Fitting a nanobody to a helical site on a stress-response A/B barrel protein

How does a binder hold a surface that is part polar and part oily? Our target, a stress-response A/B barrel domain-containing protein from the Pentapetalae group of plants, offers a mostly helical site where acids and amides lie among leucines and a tyrosine. Covering the hydrocarbon can pay, but any polar group buried along with it needs a partner to replace the water it loses.

Here is the target: MEEAKGVVKHVLLAKFKEGTAQDQIDQLIKDYANLVNLIEPMKSFQWGKNVSIENLHQDFTHIFESTFESTEGVAEYVAHPAHVEYANLFLANLEKVLVIDYKPTTKVSNNQNDTTDRLQTLSSLYNCRISCKALEFIFTITSSFKAADVCVPKPTESLIFKSCSASSKSPMASS

And here is the starting nanobody: QVQLQESGGGLVQAGGSLRLSCAASGNDSDLGAFGWYRQAPGKEREFVAAIFTNGSAAYADSVKGRFTISRDNAKNTVYLQMNSLKPEDTAVYYCASGLGLYWGQGTQVTVSS

The predicted pose of the binder on its target:
């Protein structure tokens, strides 16, 4: 009866500026985690260092994940004064950053969703390996290069729709 | 465990000033970020200010320019200097640690017109 409420994952990949002291990084991470208790829509926080071995990580060293109950919650978080001030502080210490917000697919699982161009869009994207190099830059959170393998539809891949064109007719179920 | 004790509230005329204090007892390494919140009768608790471990501070728009949050790490104490007070600032003010569910009991601020 109850649908699972929407969940929005806020994913931030970071590389700190060269020479940033480890204790400075630790303090930044502690303050990031503390936002959970200062900003009501932010429901959870976890982070880790990149342990990828496939050299597709674009030199990002850290990943930070936060959970929200809705896109409205993310908007409230982004505008929250504590977040605004923290983001200025945090970003000033980064060489680069990539942020992706996505809704995990929970369960609408009939494959008869909007059929207008679903079949072709999904398959076309995955048959365009050469064109998917630009998408590799966007897909850093998947950590795997095989763009054909990664182009199976996930909510986090919203930008790949238009960059590849190839023959294909239908979305593939799991293979 | 961390305990928070607010003090410094009281009655003040509009345009006046008060300084609130929040003393933390417990483990110093757990002081992290702090926040001040307030709740007026019949309203939801609202964010007022926060201070991070490096001293950077954030403020709600309604208090920016009038309130200043600061911290004294040697005393494990966070302060809220409230200037140019308005009747709309009347509320119970709470200190909160960013490290968990620690909230103080609150201190009443009443601003008479």

Numbering runs sequentially along each chain and follows no antibody scheme. All the structures and binding effects here are computed, and none is measured.

At the outset, the binder's F52, in CDR2, lies against target D31, L35, A82, E85 and Y86. From the framework, F47 rests on target H80, P81 and A82, and Y37 hydrogen-bonds to the backbone of target L38. A script picks the replacements and makes them on the best design so far, which we call the incumbent. Replaced residues always belong to the binder.

Variant 1. We begin with T53S in CDR2. The threonine hydrogen-bonds to target Q27 and D31, engaging D31 through its backbone and by packing as well. Binding-wise, the variant is predicted to be impaired, and the starting design stays. No reliable bound arrangement emerges. Serine keeps the hydroxyl, so the missing methyl may have helped to steady the loop in this sequence.

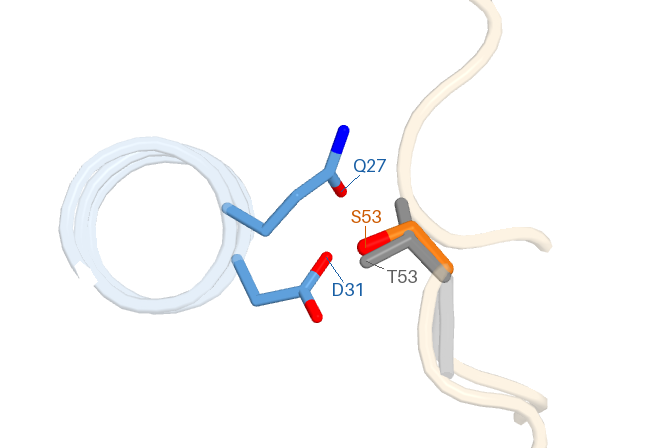
T53S near target Q27 and D31, overlaid on the earlier design's pose, with the old side chain gray, the new one orange and target residues blue. These views use one predicted model apiece and draw its polar contacts as dashes; a bond that most other predictions lack is treated as absent in the text.

Variant 2. L101S changes a CDR3 leucine that has no lasting contact with the target. After this replacement, the binder is expected to gain affinity, and it becomes the incumbent. The serine only grazes target N37, while the binder's T53 loses its bond to target Q27. These contacts do not explain the gain, though a polar residue may be more comfortable at this edge.

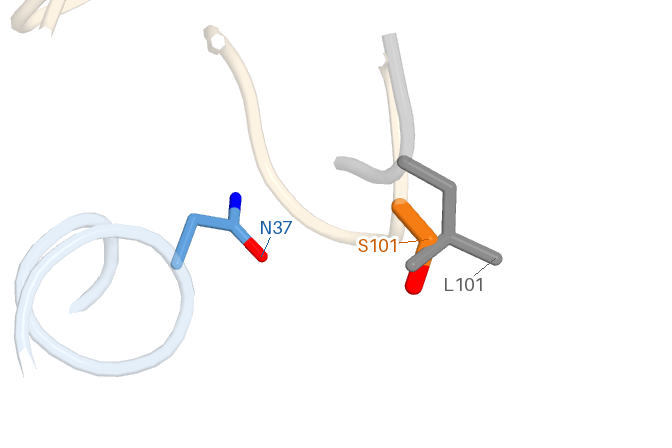
L101S beside target N37.

Variant 3. Now take L31M/T53S/L99A. L31 in CDR1 brushes target N34, T53 bonds to and packs against target D31, and L99 in CDR3 brushes target N34 and N37. For binding to the target, the trio is predicted to be beneficial, and all three are carried forward. M31 grazes target Q27, and A99 keeps the leucine's light contacts. S53 hydrogen-bonds to both target Q27 and D31. So serine, unfavorable on its own earlier, is acceptable in this company, although we cannot assign the gain to any one replacement.

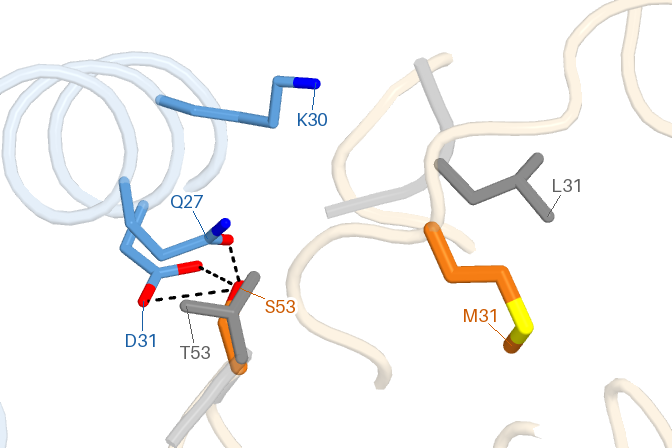
T53S and L31M with target Q27, K30 and D31.

Variant 4. G98I puts a branched side chain on a CDR3 glycine whose backbone hydrogen-bonds to target N37. In predicted binding, the variant is severely impaired, and the incumbent stands. The model finds no dependable pose. A backbone bond requires a close approach, which probably leaves little room for a side chain, and the loop may also need glycine's freedom to bend.

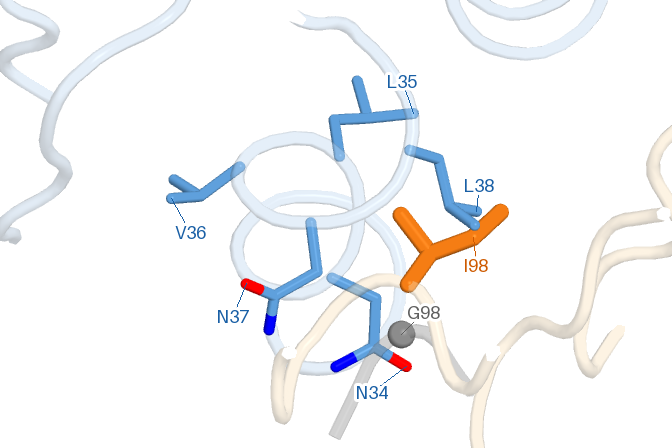
G98I overlaid on the earlier pose, beside target residues N34 through L38.

Variant 5. F34W enlarges a CDR1 aromatic that has only glancing contact with target L38. We expect a loss in affinity relative to the incumbent, which remains. Tryptophan is just as marginal a contact, while the binder's A33 and Y37 add hydrogen bonds involving backbone, to target D31 and I39 respectively. Extra bonds evidently guarantee nothing. This position usually faces a nanobody's core, so the larger ring may disturb the loop's support.

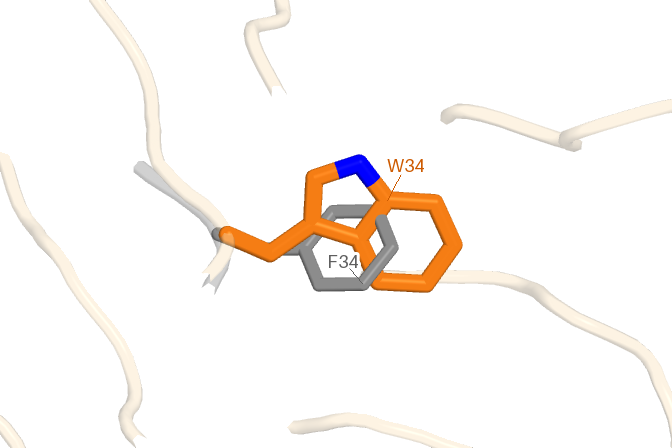
F34W, with no target residue near enough to be drawn.

Variant 6. G35S/S53K/A96Y adds bulk in each CDR. G35 and A96 lightly touch target L38, and S53 bonds to target Q27 and D31. The computed effect on binding is very harmful, so we keep none of these. No convincing complex forms. Lysine could in principle pair with the target's aspartate, but it may be too long, or either of the other residues may crowd target L38.

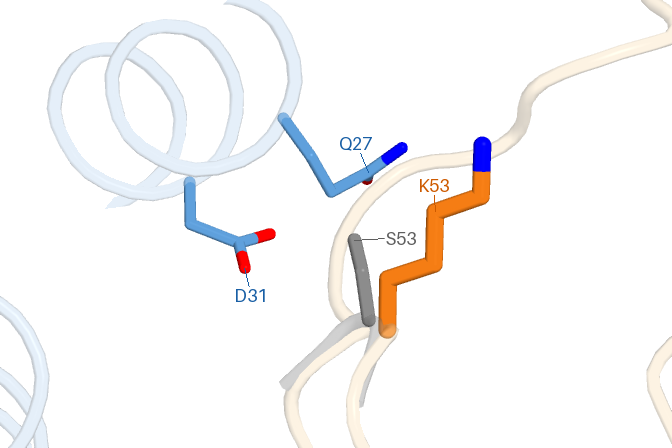
S53K overlaid on the earlier pose, near target Q27 and D31.

Variant 7. N54G removes a CDR2 side chain that rests against target L89. Binding-wise, this variant is predicted to be improved, and it takes over as incumbent. The glycine makes no persistent contact, so the interface offers no direct explanation. Perhaps glycine relaxes the CDR2 turn, or a polar amide was a poor neighbor for leucine.

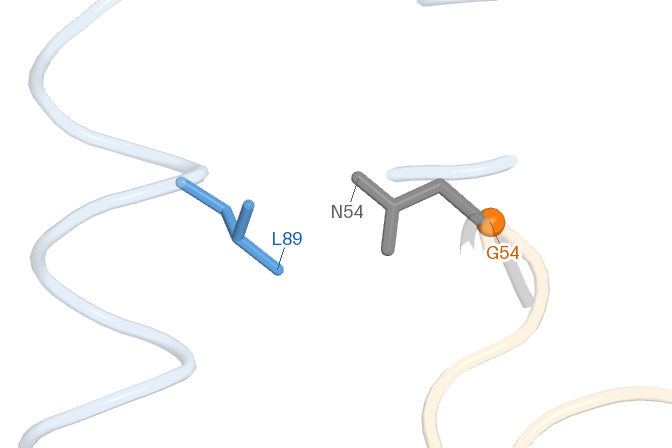
N54G beside target L89.

Variant 8. F34L swaps the phenylalanine that skims target L38 for a smaller, aliphatic residue. The model shows a large loss in affinity, and the incumbent holds. Leucine has no stable target contact. Next door, the binder's A33 gains a backbone bond to target D31 but stops packing against target N34. With both larger and smaller residues faring worse, phenylalanine probably has the right shape to position CDR1.

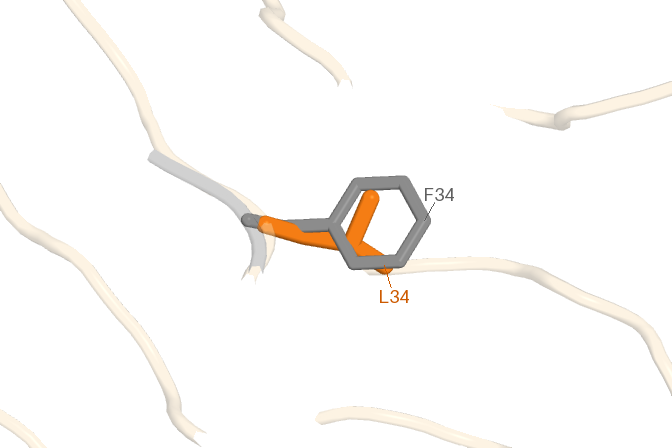
F34L, with no target residue within drawing range.

Variant 9. Consider F52V/G98Q. F52 spans target D31, L35, A82, E85 and Y86, and G98 makes its backbone bond to target N37. For binding, the pair is predicted to be very harmful, and it is dropped. No trustworthy pose results. Valine cannot cover the area of a ring, and glutamine may crowd position 98 as isoleucine seemed to. Either could be enough.

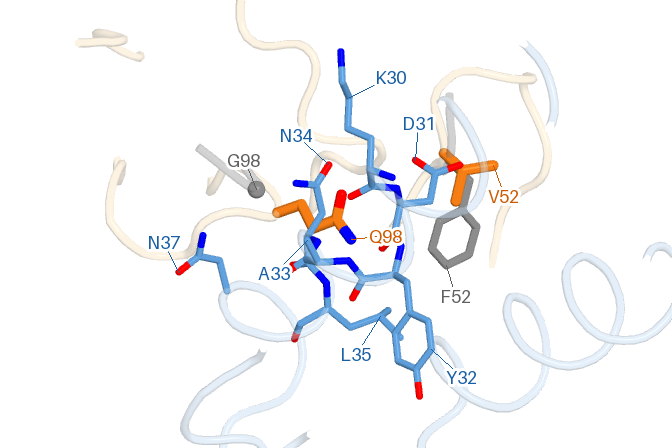
F52V and G98Q overlaid on the earlier pose, with target residues including D31, N34, L35 and N37.

Variant 10. In A50N/G98S/Y102G, the CDR2 alanine grazes target A82, the glycine bonds to target N37, and the CDR3 tyrosine packs against that same asparagine. Modelled binding is badly impaired, leaving the incumbent in place. Again we get no reliable complex. The shared thread with variants 4 and 9 is a side chain at 98, though the other replacements prevent us from blaming serine alone.

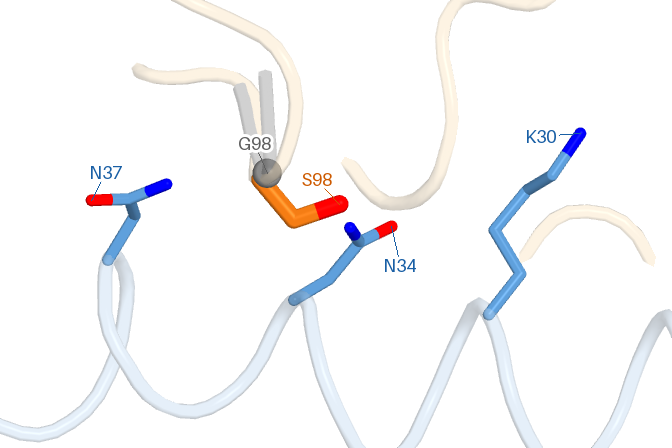
G98S overlaid on the earlier pose, near target K30, N34 and N37.

Variant 11. A33I enlarges a CDR1 alanine that packs against target N34 and bonds to it through the backbone. After A33I, the binder is expected to lose much affinity, so alanine stays. Isoleucine touches target D31, N34 and L38, and the binder's D30 now meets target K30. However, the backbone bond disappears, and the binder's F52 leaves target L35. The added bulk seems to wedge the neighboring contacts out of place.

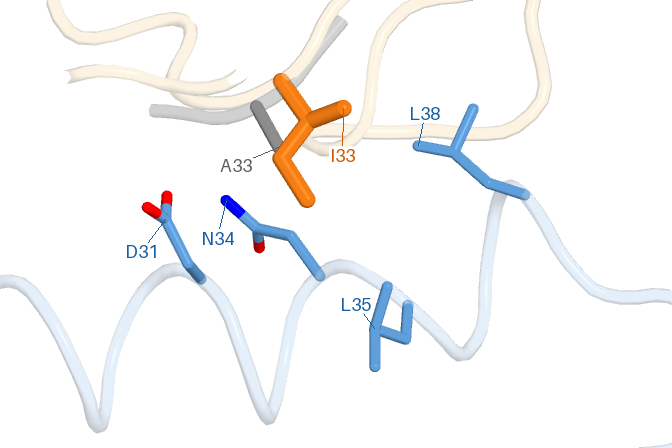
A33I among target D31, N34, L35 and L38.

Variant 12. A33Q/A96L replaces that same alanine on target N34, together with one that brushes target N37 and L38. The pair is computed to be strongly harmful to binding and is not kept. Q33 bonds to the backbone of target D31 and packs where isoleucine did, again without the backbone bond to target N34. L96 remains peripheral, and the binder's S101 settles against target N37. Crowding at 33 is plausible, but L96 may contribute.

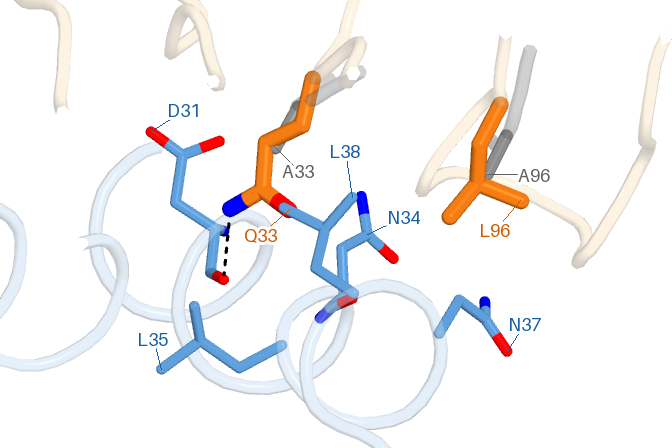
A33Q and A96L with target D31, N34, L35, N37 and L38.

Variant 13. S56A takes the hydroxyl off a CDR2 serine lying against target E85. Binding-wise, the prediction is essentially unchanged, and the incumbent keeps its serine. Alanine rests on target L89 instead, apparently trading one modest contact for another.

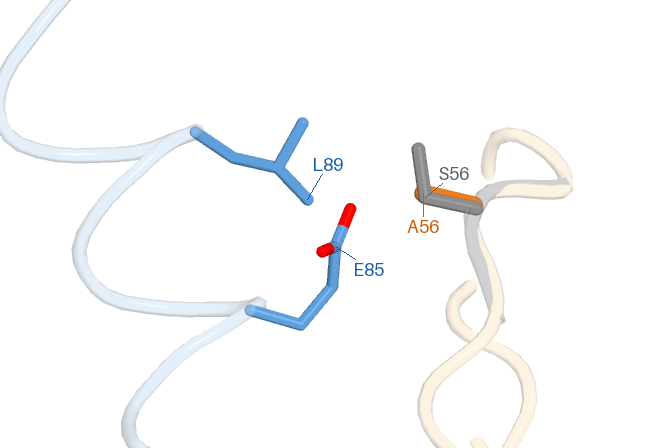
S56A near target E85 and L89.

Variant 14. A33P/S53R alters the alanine on target N34 and the serine that hydrogen-bonds to target D31. We predict a steep loss in affinity, and neither is adopted. R53 forms a salt bridge with target D31 and lies against target Q27, while the binder's S56 bonds to target E85. P33 packs against target N34 and L38, but proline has no backbone NH, and the bond to N34 is gone. The binder's F52 also loses target D31. The new charge pair apparently cannot make up for the disruption, whichever replacement causes it.

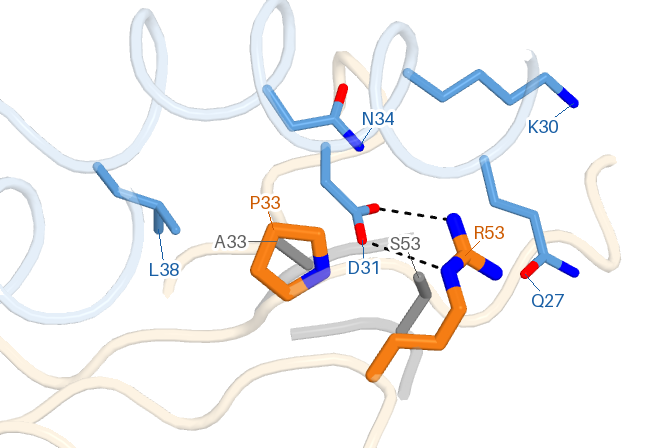
S53R and A33P with target Q27, K30, D31, N34 and L38.

Variant 15. A33E brings an acid to the position that packs against and bonds to target N34. For binding, this is predicted to be very harmful, and the incumbent stays. Glutamate contacts target D31, N34 and L38, placing its negative charge close to that of D31. Repulsion probably adds to a more general problem, since every larger residue tried here loses the backbone bond to target N34.

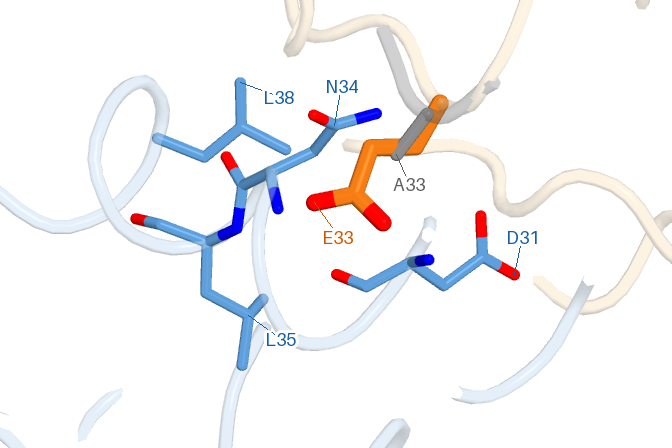
A33E among target D31, N34, L35 and L38.

Variant 16. A99Q/Y102M changes two CDR3 residues, an alanine skimming target N34 and N37 and the tyrosine resting on target N37. The variant's predicted binding is improved, making it the incumbent. Q99 hydrogen-bonds to target N34, while M102 has no regular contact. Pairing amide with amide is an attractive explanation, but the two replacements are not tested separately.

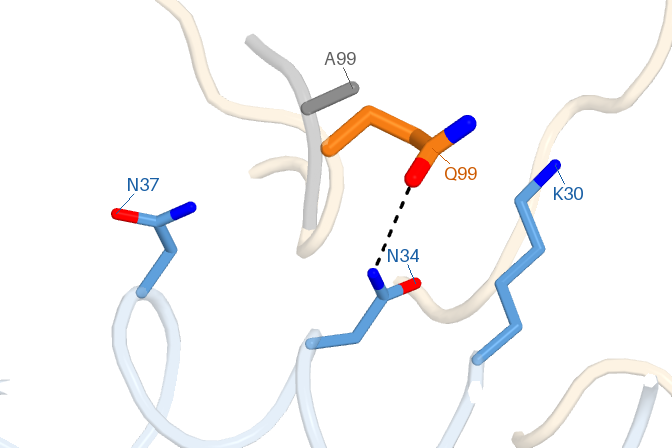
A99Q near target K30, N34 and N37.

Variant 17. G35S gives a small side chain to the CDR1 glycine that lightly touches target L38. The binder is expected to show about the same affinity as the incumbent, which is retained. Serine makes the same faint contact, so there seems to be room for it. That points to S53K or A96Y as the likelier trouble in variant 6, although the background now differs.

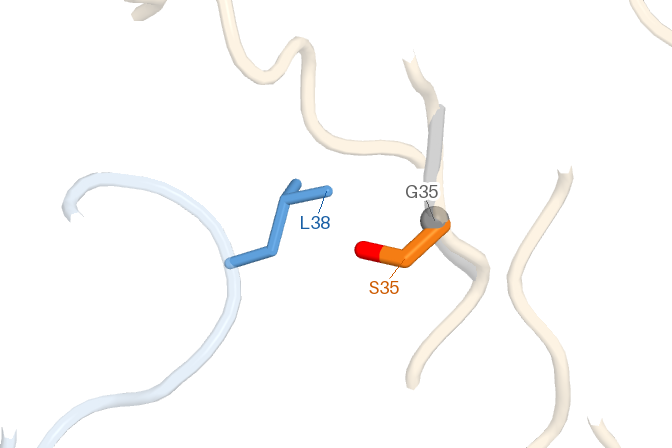
G35S beside target L38.

The best design overall is variant 16, carrying L31M/T53S/N54G/L99Q/L101S/Y102M relative to the start. Its modelled interface is confident, and its predicted binding is far better than the starting nanobody's.

Here is its sequence: QVQLQESGGGLVQAGGSLRLSCAASGNDSDMGAFGWYRQAPGKEREFVAAIFSGGSAAYADSVKGRFTISRDNAKNTVYLQMNSLKPEDTAVYYCASGQGSMWGQGTQVTVSS

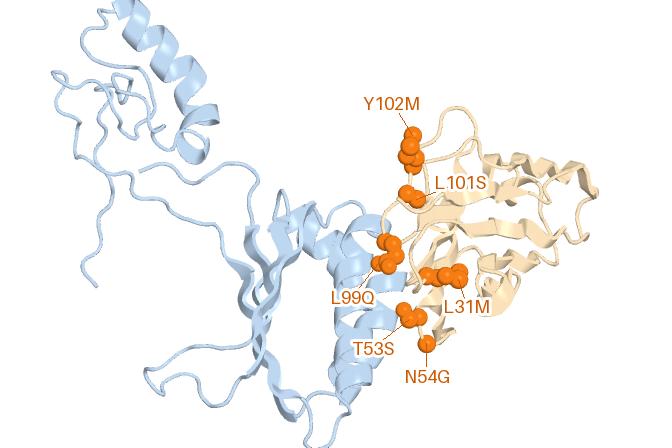
The whole final complex, with the target pale blue, the binder pale orange and side chains that differ from the start as orange spheres.

So what does this target want? The predictions favor a close fit to target N34 and N37, made by the backbones of small binder residues: alanine at 33 and glycine at 98. They also favor a small hydroxyl side chain at 53 for target D31, glycine at 54, serine at 101 and phenylalanine at 34, probably as internal support. Glutamine at 99, introduced alongside methionine at 102, supplies a further bond to target N34.

Aromatic binder residues provide the broad contacts, with F52 across target D31, L35, A82, E85 and Y86, F47 on target H80 through A82, and Y37 on target L38. The binder's A58 rests on target P81 and E85, and its D30 forms a salt bridge with target K30. None of these is tested on its own, so their importance is inferred from the structure. Binder positions 35 and 56 appear to tolerate a swap between small residues.

The predictions argue against bulk or negative charge at 33, a side chain at 98 and resizing the ring at 34. Long basic residues at 53 appear only in combinations that fare badly. On this surface, preserving the close backbone fit seems to matter more than adding contacts.